Mutations in a nanobody designed against a DUF6881 domain-containing protein

The target is a DUF6881 domain-containing protein from Pseudomonadota: MEYIDVEWLHQDSNEPVRLVSELDHRRYEIRKLEFFSGGKVGFASQDRNSPGTELGNAEVPSLTEINESLEFNGISISSQTFEILWAAHAVPAA

The starting nanobody, numbered sequentially like the target, is: QVQLVESGGGLVQAGGSLRLSCAASGSTSIITYMGWYRQAPGKQRELVAAINLVNSLTYADSVKGRFTLSRDNAKNTVYLQMNSLKPEDTAVYYCNVRSSENYWGQGTQVTVSS

The two are predicted to dock like this:
């Protein structure tokens, strides 16, 4: 498993500004969080999603490729960091 | 000098399906965003579905659950599978591709008859 945290620089309030992903060995998403500028957080996994967030159906490029664009700033994170974020945000809306 | 090849539009009965495709070629910069917008007569162009470089998928509320966007990275191509089509989906559909610049396709007509 690989875990990445990617900032996305844009001005569209309907798109996430940060994506945190758990990737399998083929770089397909297993779980992800999408953070929006208004503070909303979407989540997705194989068995449950928040409204408006779902797992992608394409391979996620390497961090080297992602960081070639000035729009993105991606880093590797630990599984422990991912699990803290997942536990905090992958919850049903109140 | 990105070139976009759009296909898959046409006339279909309500409840039917269509699959749009858009292939991008000639980009010297990495493609960071691909998707579809639509414009009906007298309306503003609106987002239908898009995917970014890191698989953020976004759908308009009016198409969620009926339309599916997918991407083939090797071909720089996006596909829009449109199921359960409604007359309200009638519009010209435009491919949008972003890299160093913002590129638009010529548009393909989708007409859904009642």

All structures here are models, and the binding effects are estimates that no experiment has checked.

Trial 1 introduces I30K in CDR1 and N52M in CDR2, and predicted affinity is far lower than for the starting design, which remains the running best. Originally, I30 rests against target E65, and N52 against target W8 and F72. The mutant has no reliable bound model, so its contacts are unknown.

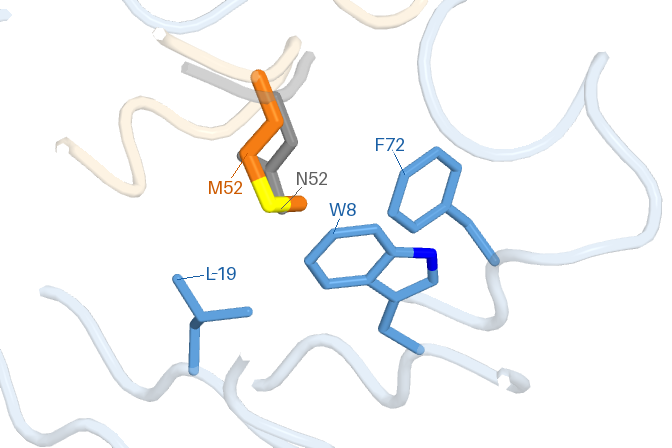
N52M beside target W8, L19 and F72, with the old side chain gray, the new one orange and target residues blue. In every panel, a dashed line is a polar contact in that particular model; the text goes by what most predictions agree on, which may be fewer bonds.

Trial 2 pairs L53I with N55K in CDR2 and is predicted to bind much worse. L53 normally meets a hydrophobic patch of target P61, I66 and F72, while N55 hydrogen-bonds through its backbone to target K32 and also bonds to the backbone of target A58. No convincing complex emerges to show which mutation is responsible.

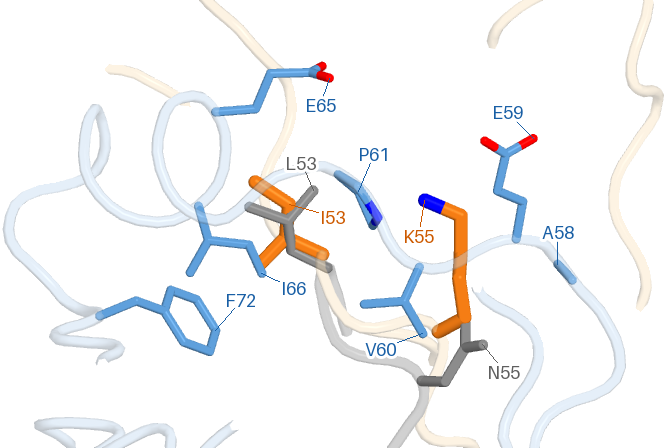
N55K and L53I near target A58, P61, I66 and F72.

Trial 3 combines L53F and N55Y, which are predicted to impair binding severely. Placement on the target is again uncertain. Two aromatic rings may be too bulky where L53 touches target I66 and F72, and N55 lies against target G56 and A58.

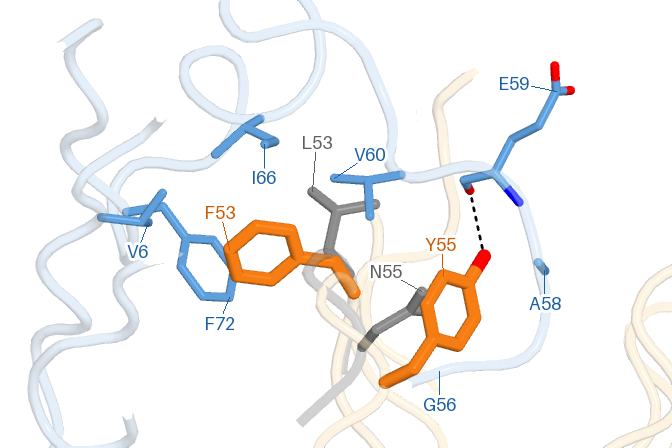
N55Y and L53F near target G56, A58, I66 and F72.

Trial 4, with L53F, L57W and Y59F in CDR2, is expected to be a far weaker binder. Besides L53, it alters two neighbors of target E54: L57, which lies against it, and Y59, which grazes it. Without a dependable model, their effects cannot be separated.

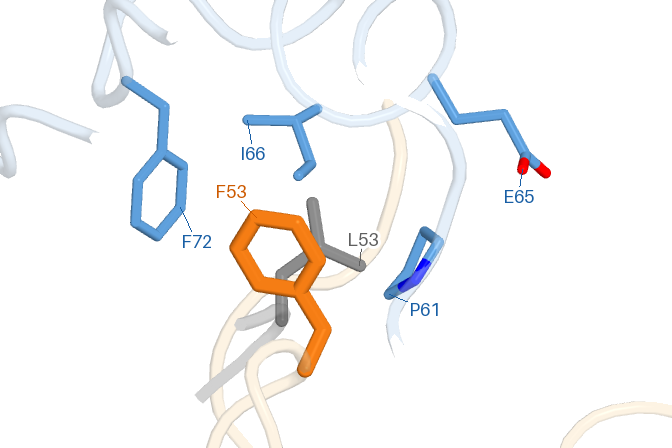
L53F beside target P61, I66 and F72.

Trial 5 makes T28S in CDR1, N52S in CDR2 and S100G in CDR3; predicted affinity is essentially unchanged, and the mutations are not kept. Binder positions 28 and 100 have no stable contact before or after. S52 retains target W8 and loses target F72, which binder V54 picks up, so a small side chain seems tolerated at 52.

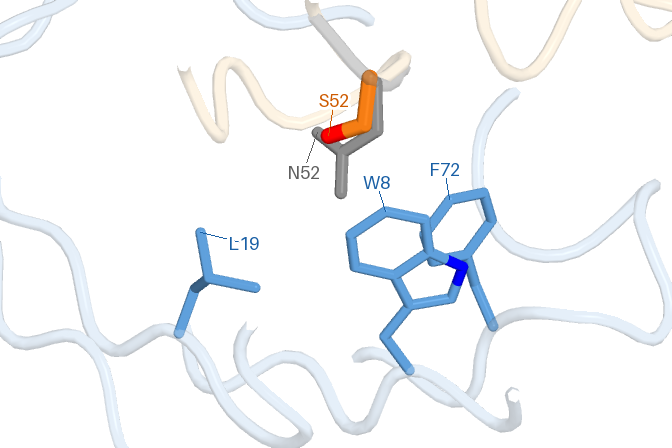
N52S beside target W8, L19 and F72.

Trial 6 brings N52L and T58R into CDR2, and predicted affinity is much lower. T58 hydrogen-bonds to target E15, whereas R58 forms salt bridges with target E15 and E34, bonds to the backbone of target N14 and G52, and touches target F36. These contacts look favorable, but L52 loses target F72, and binder T32 no longer packs against target E71. The leucine may be the liability, although it is not tested alone.

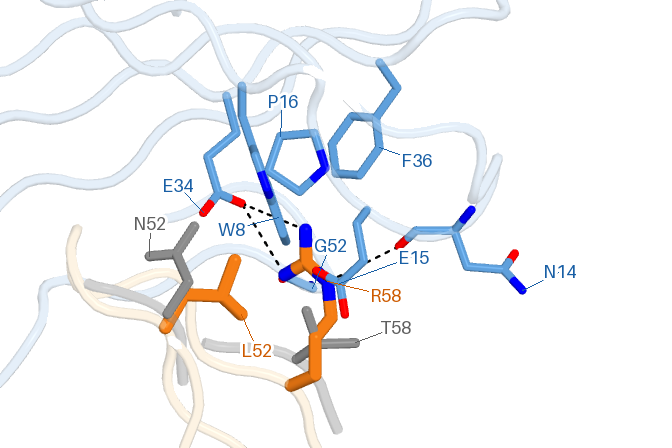
T58R and N52L near target W8, E15, E34 and G52.

Trial 7, with Y33L in CDR1 and V54I in CDR2, is predicted to bind about as well as the running best and is not retained. L33 keeps target W8 and adds target E15, while I54 keeps target L19 and I66 but loses target V6. Gains and losses elsewhere may also cancel.

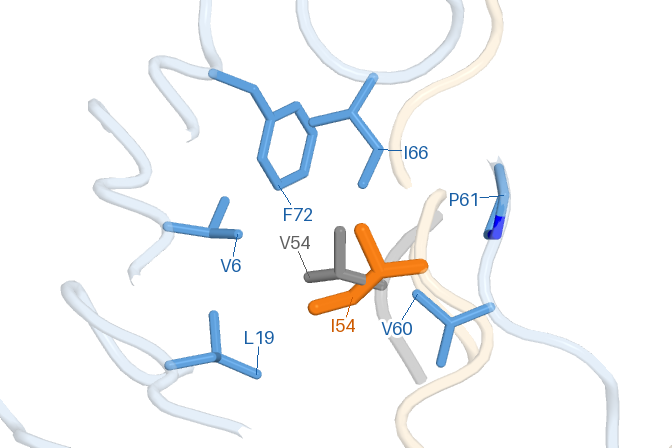
V54I beside target V6, L19 and I66.

Trial 8 makes L53V and T58A, which are predicted to impair binding. The shorter V53 still touches target P61 and F72 but no longer reaches I66, and A58 lacks the hydroxyl that bonded to target E15. Either loss could account for the decline.

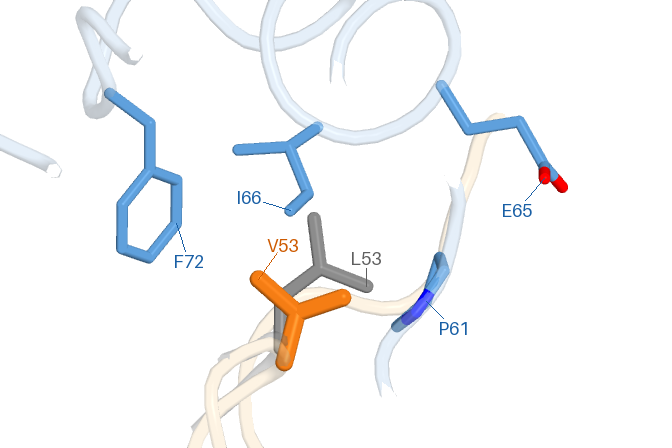
L53V beside target P61, I66 and F72.

Trial 9 joins L53N with V54I and is expected to be a much weaker binder. No trustworthy complex is obtained. Since V54I is tolerated in trial 7, the likelier cause is L53N, which would put a polar amide against hydrophobic target I66 and F72.

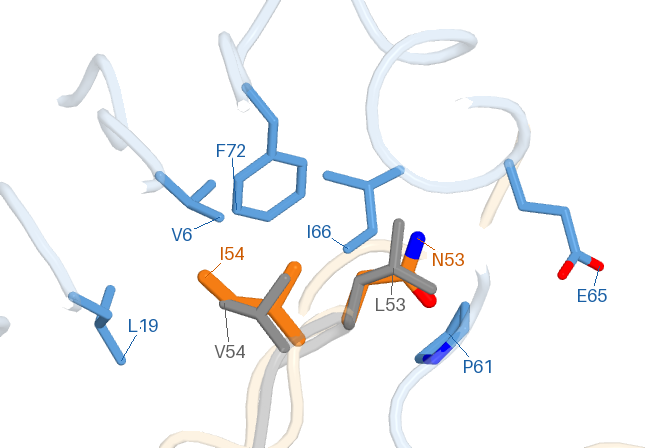
V54I and L53N near target L19, P61, I66 and F72.

Trial 10 introduces T32I in CDR1 and Y59E in CDR2, and predicted affinity is lower. I32 still lies against target E71 and F72 but cannot make the threonine's hydrogen bond to E71. E59 brings a negative charge close to target E54, plausibly causing repulsion.

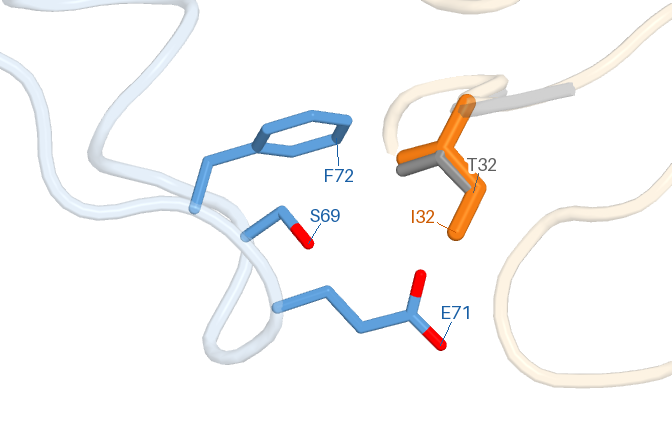
T32I beside target S69, E71 and F72.

Trial 11 combines T32P and N55G, which are predicted to improve binding, and this design becomes the running best. P32 keeps only packing against target E71, and G55 gives up the asparagine's hydrogen bonds, merely brushing target K32 and G56. Elsewhere, binder R98 in CDR3 gains a salt bridge with target D12 and binder Y33 reaches target E15, while binder I30 gains target P61 and binder L53 loses it. The local losses do not explain the gain. Proline restricts the backbone and glycine permits unusual turns, so the loops may simply sit better.

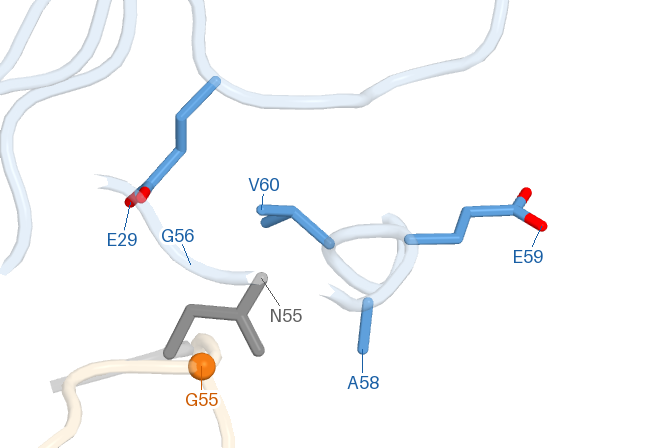
N55G near target G56, A58, E59 and V60.

Trial 12 adds I30P and S56A; the result is predicted to bind better and becomes the running best. Binder position 30 moves from target P61 to E68 in the neighboring helix, while A56 loses the serine's hydrogen bond to target E34. A second proline may stiffen CDR1, but the contacts alone do not account for the improvement.

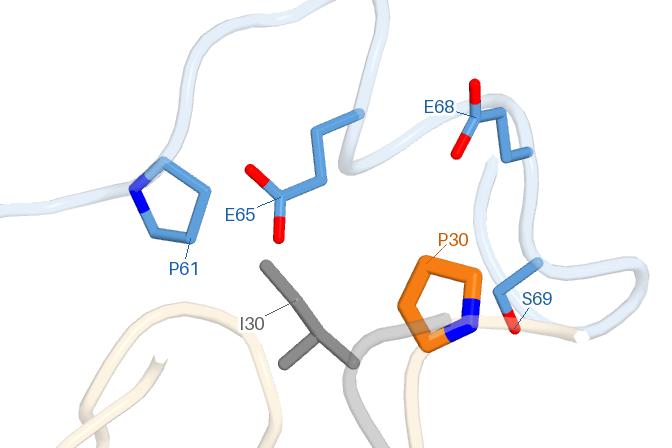
I30P near target P61, E65 and E68.

Trial 13, with Y59M and R98N, is predicted to impair binding greatly. In the running best, Y59 leans on target E54 and R98 pairs with target D12. The mutant cannot be placed reliably, but a short, neutral asparagine could not preserve that salt bridge.

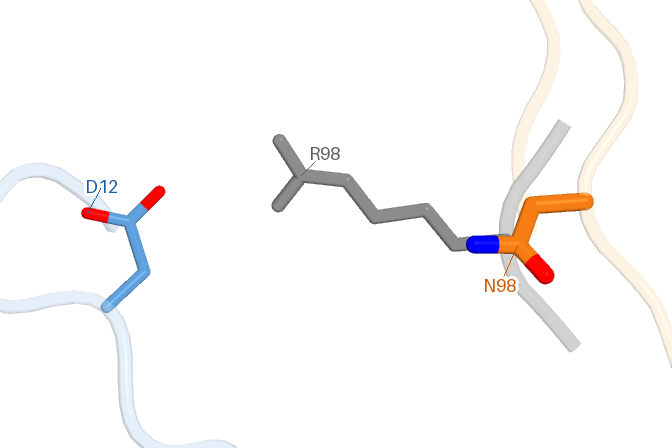
R98N beside target D12.

Trial 14 makes L53I and Y59K, and predicted affinity is far lower. K59 does form a salt bridge with target E54. However, I53 exchanges target I66 for P61, binder V54 loses target L19, and binder P30 loses target E68. Isoleucine branches closer to the backbone than leucine and may unsettle the hydrophobic fit.

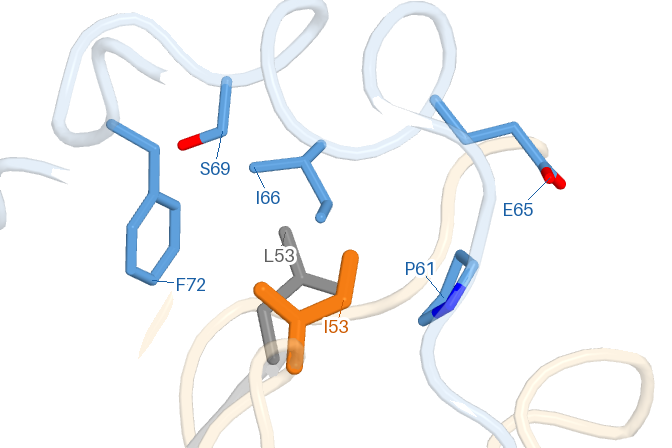
L53I beside target P61, I66 and F72.

Trial 15 introduces Y33R, A56S and T58R; it is expected to be a stronger binder and becomes the running best. R33 keeps the tyrosine's packing against target W8 and E15 and adds a salt bridge to E15. S56 restores the hydrogen bond to target E34. R58 trades the threonine's bond to target E15 for packing against it, a salt bridge with target E34 and a bond to the backbone of target G52. Matching these acidic residues probably helps, though no single mutation can be credited. The result also suggests that T58R was not the main problem in trial 6.

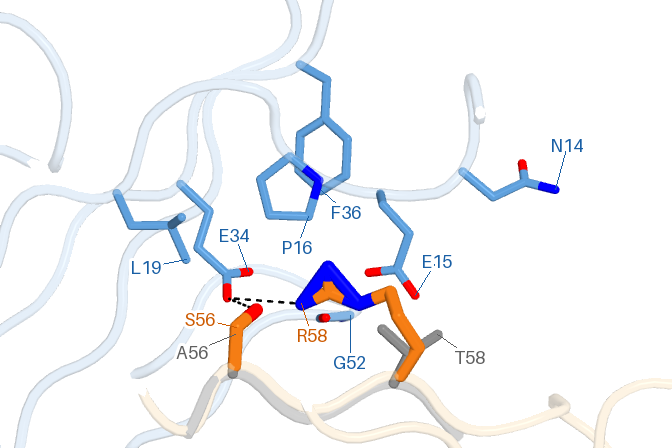
T58R and A56S near target E15, E34 and G52.

Trial 16, with R33G and L53G, is predicted to bind far worse. Glycine removes the side chains that meet target W8 and E15, and target I66 and F72, respectively, and no credible complex remains.

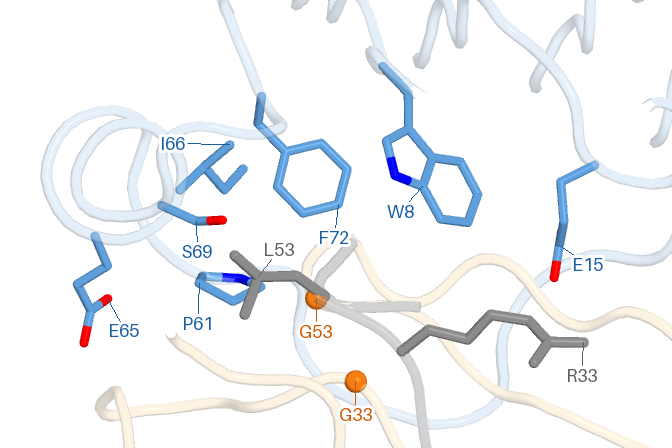
L53G and R33G near target W8, E15, I66 and F72.

Trial 17 pairs L53I with R98F and is expected to be a much weaker binder. I53 holds target F72 but again misses I66. F98 touches target E71 instead of pairing with target D12. Binder R33 picks up a salt bridge to D12, apparently without making up for these losses.

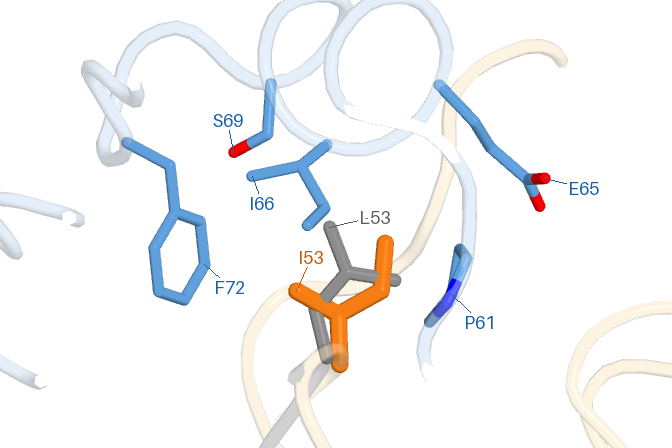
L53I near target I66, S69 and F72.

Trial 18 makes N52Y and G55P, and predicted affinity is much lower. Y52 keeps target W8, loses F72 and hydrogen-bonds to E15, while P55 gains a backbone bond to target K32 and touches target G56 and V60. Meanwhile, binder R33 loses both target W8 and its salt bridge to E15, and binder L53 loses target I66. The tyrosine may displace R33, and the proline may distort CDR2.

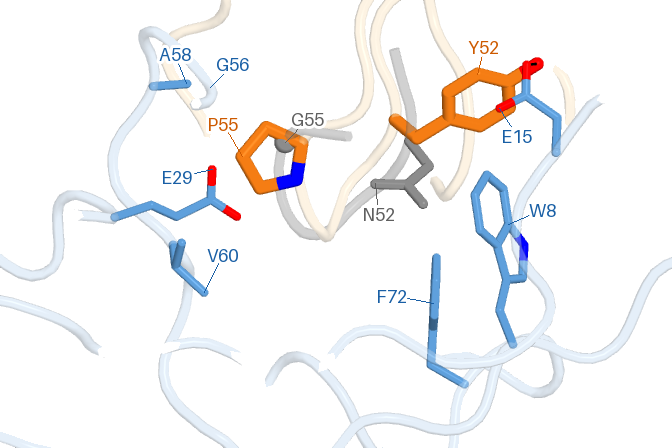
N52Y and G55P near target W8, E15, G56 and V60.

Trial 19 introduces P32K and N52R, which are predicted to impair binding severely. Long, charged side chains replace compact ones beside target E71 and beside target W8 and F72. Crowding is plausible, but the model is too uncertain to show it.

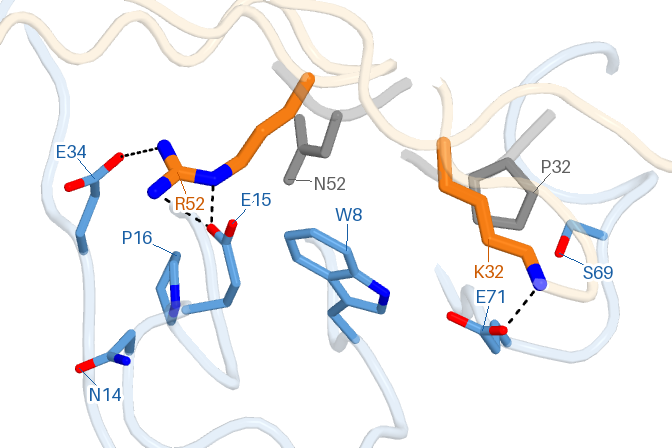
N52R and P32K near target W8, E15 and E71.

The best design overall comes from trial 15. It carries I30P, T32P, Y33R, N55G and T58R, has a confidently modeled interface, and is predicted to bind far better than the start: QVQLVESGGGLVQAGGSLRLSCAASGSTSPIPRMGWYRQAPGKQRELVAAINLVGSLRYADSVKGRFTLSRDNAKNTVYLQMNSLKPEDTAVYYCNVRSSENYWGQGTQVTVSS

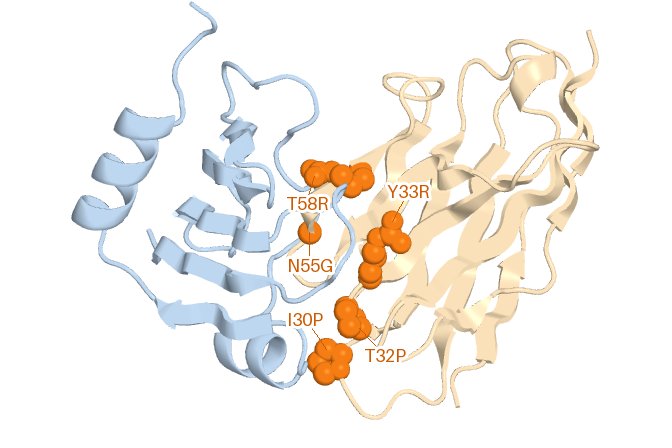
The final complex, with the target pale blue, the binder pale orange and side chains that differ from the start as orange spheres.

Against this target, the predictions favor a hydrophobic center flanked by positive charge. Binder L53 and V54 cover target I66, F72 and L19. Every trial replacing L53 has lower predicted affinity, though always with other mutations present, whereas position 54 tolerates isoleucine. Binder position 52, against target W8 and F72, suits a small polar side chain such as asparagine or serine. Around this center, arginines at binder positions 33, 58 and 98 pair with target E15, E34 and D12, and binder S56 hydrogen-bonds to target E34. Prolines at binder positions 30 and 32 and glycine at 55 accompany predicted gains, perhaps through loop shape. The predictions argue against bulk at 52 or 55, replacing L53 or R98, and placing an acid near target E54. They also show that a new salt bridge need not improve a design when hydrophobic contacts are lost alongside it.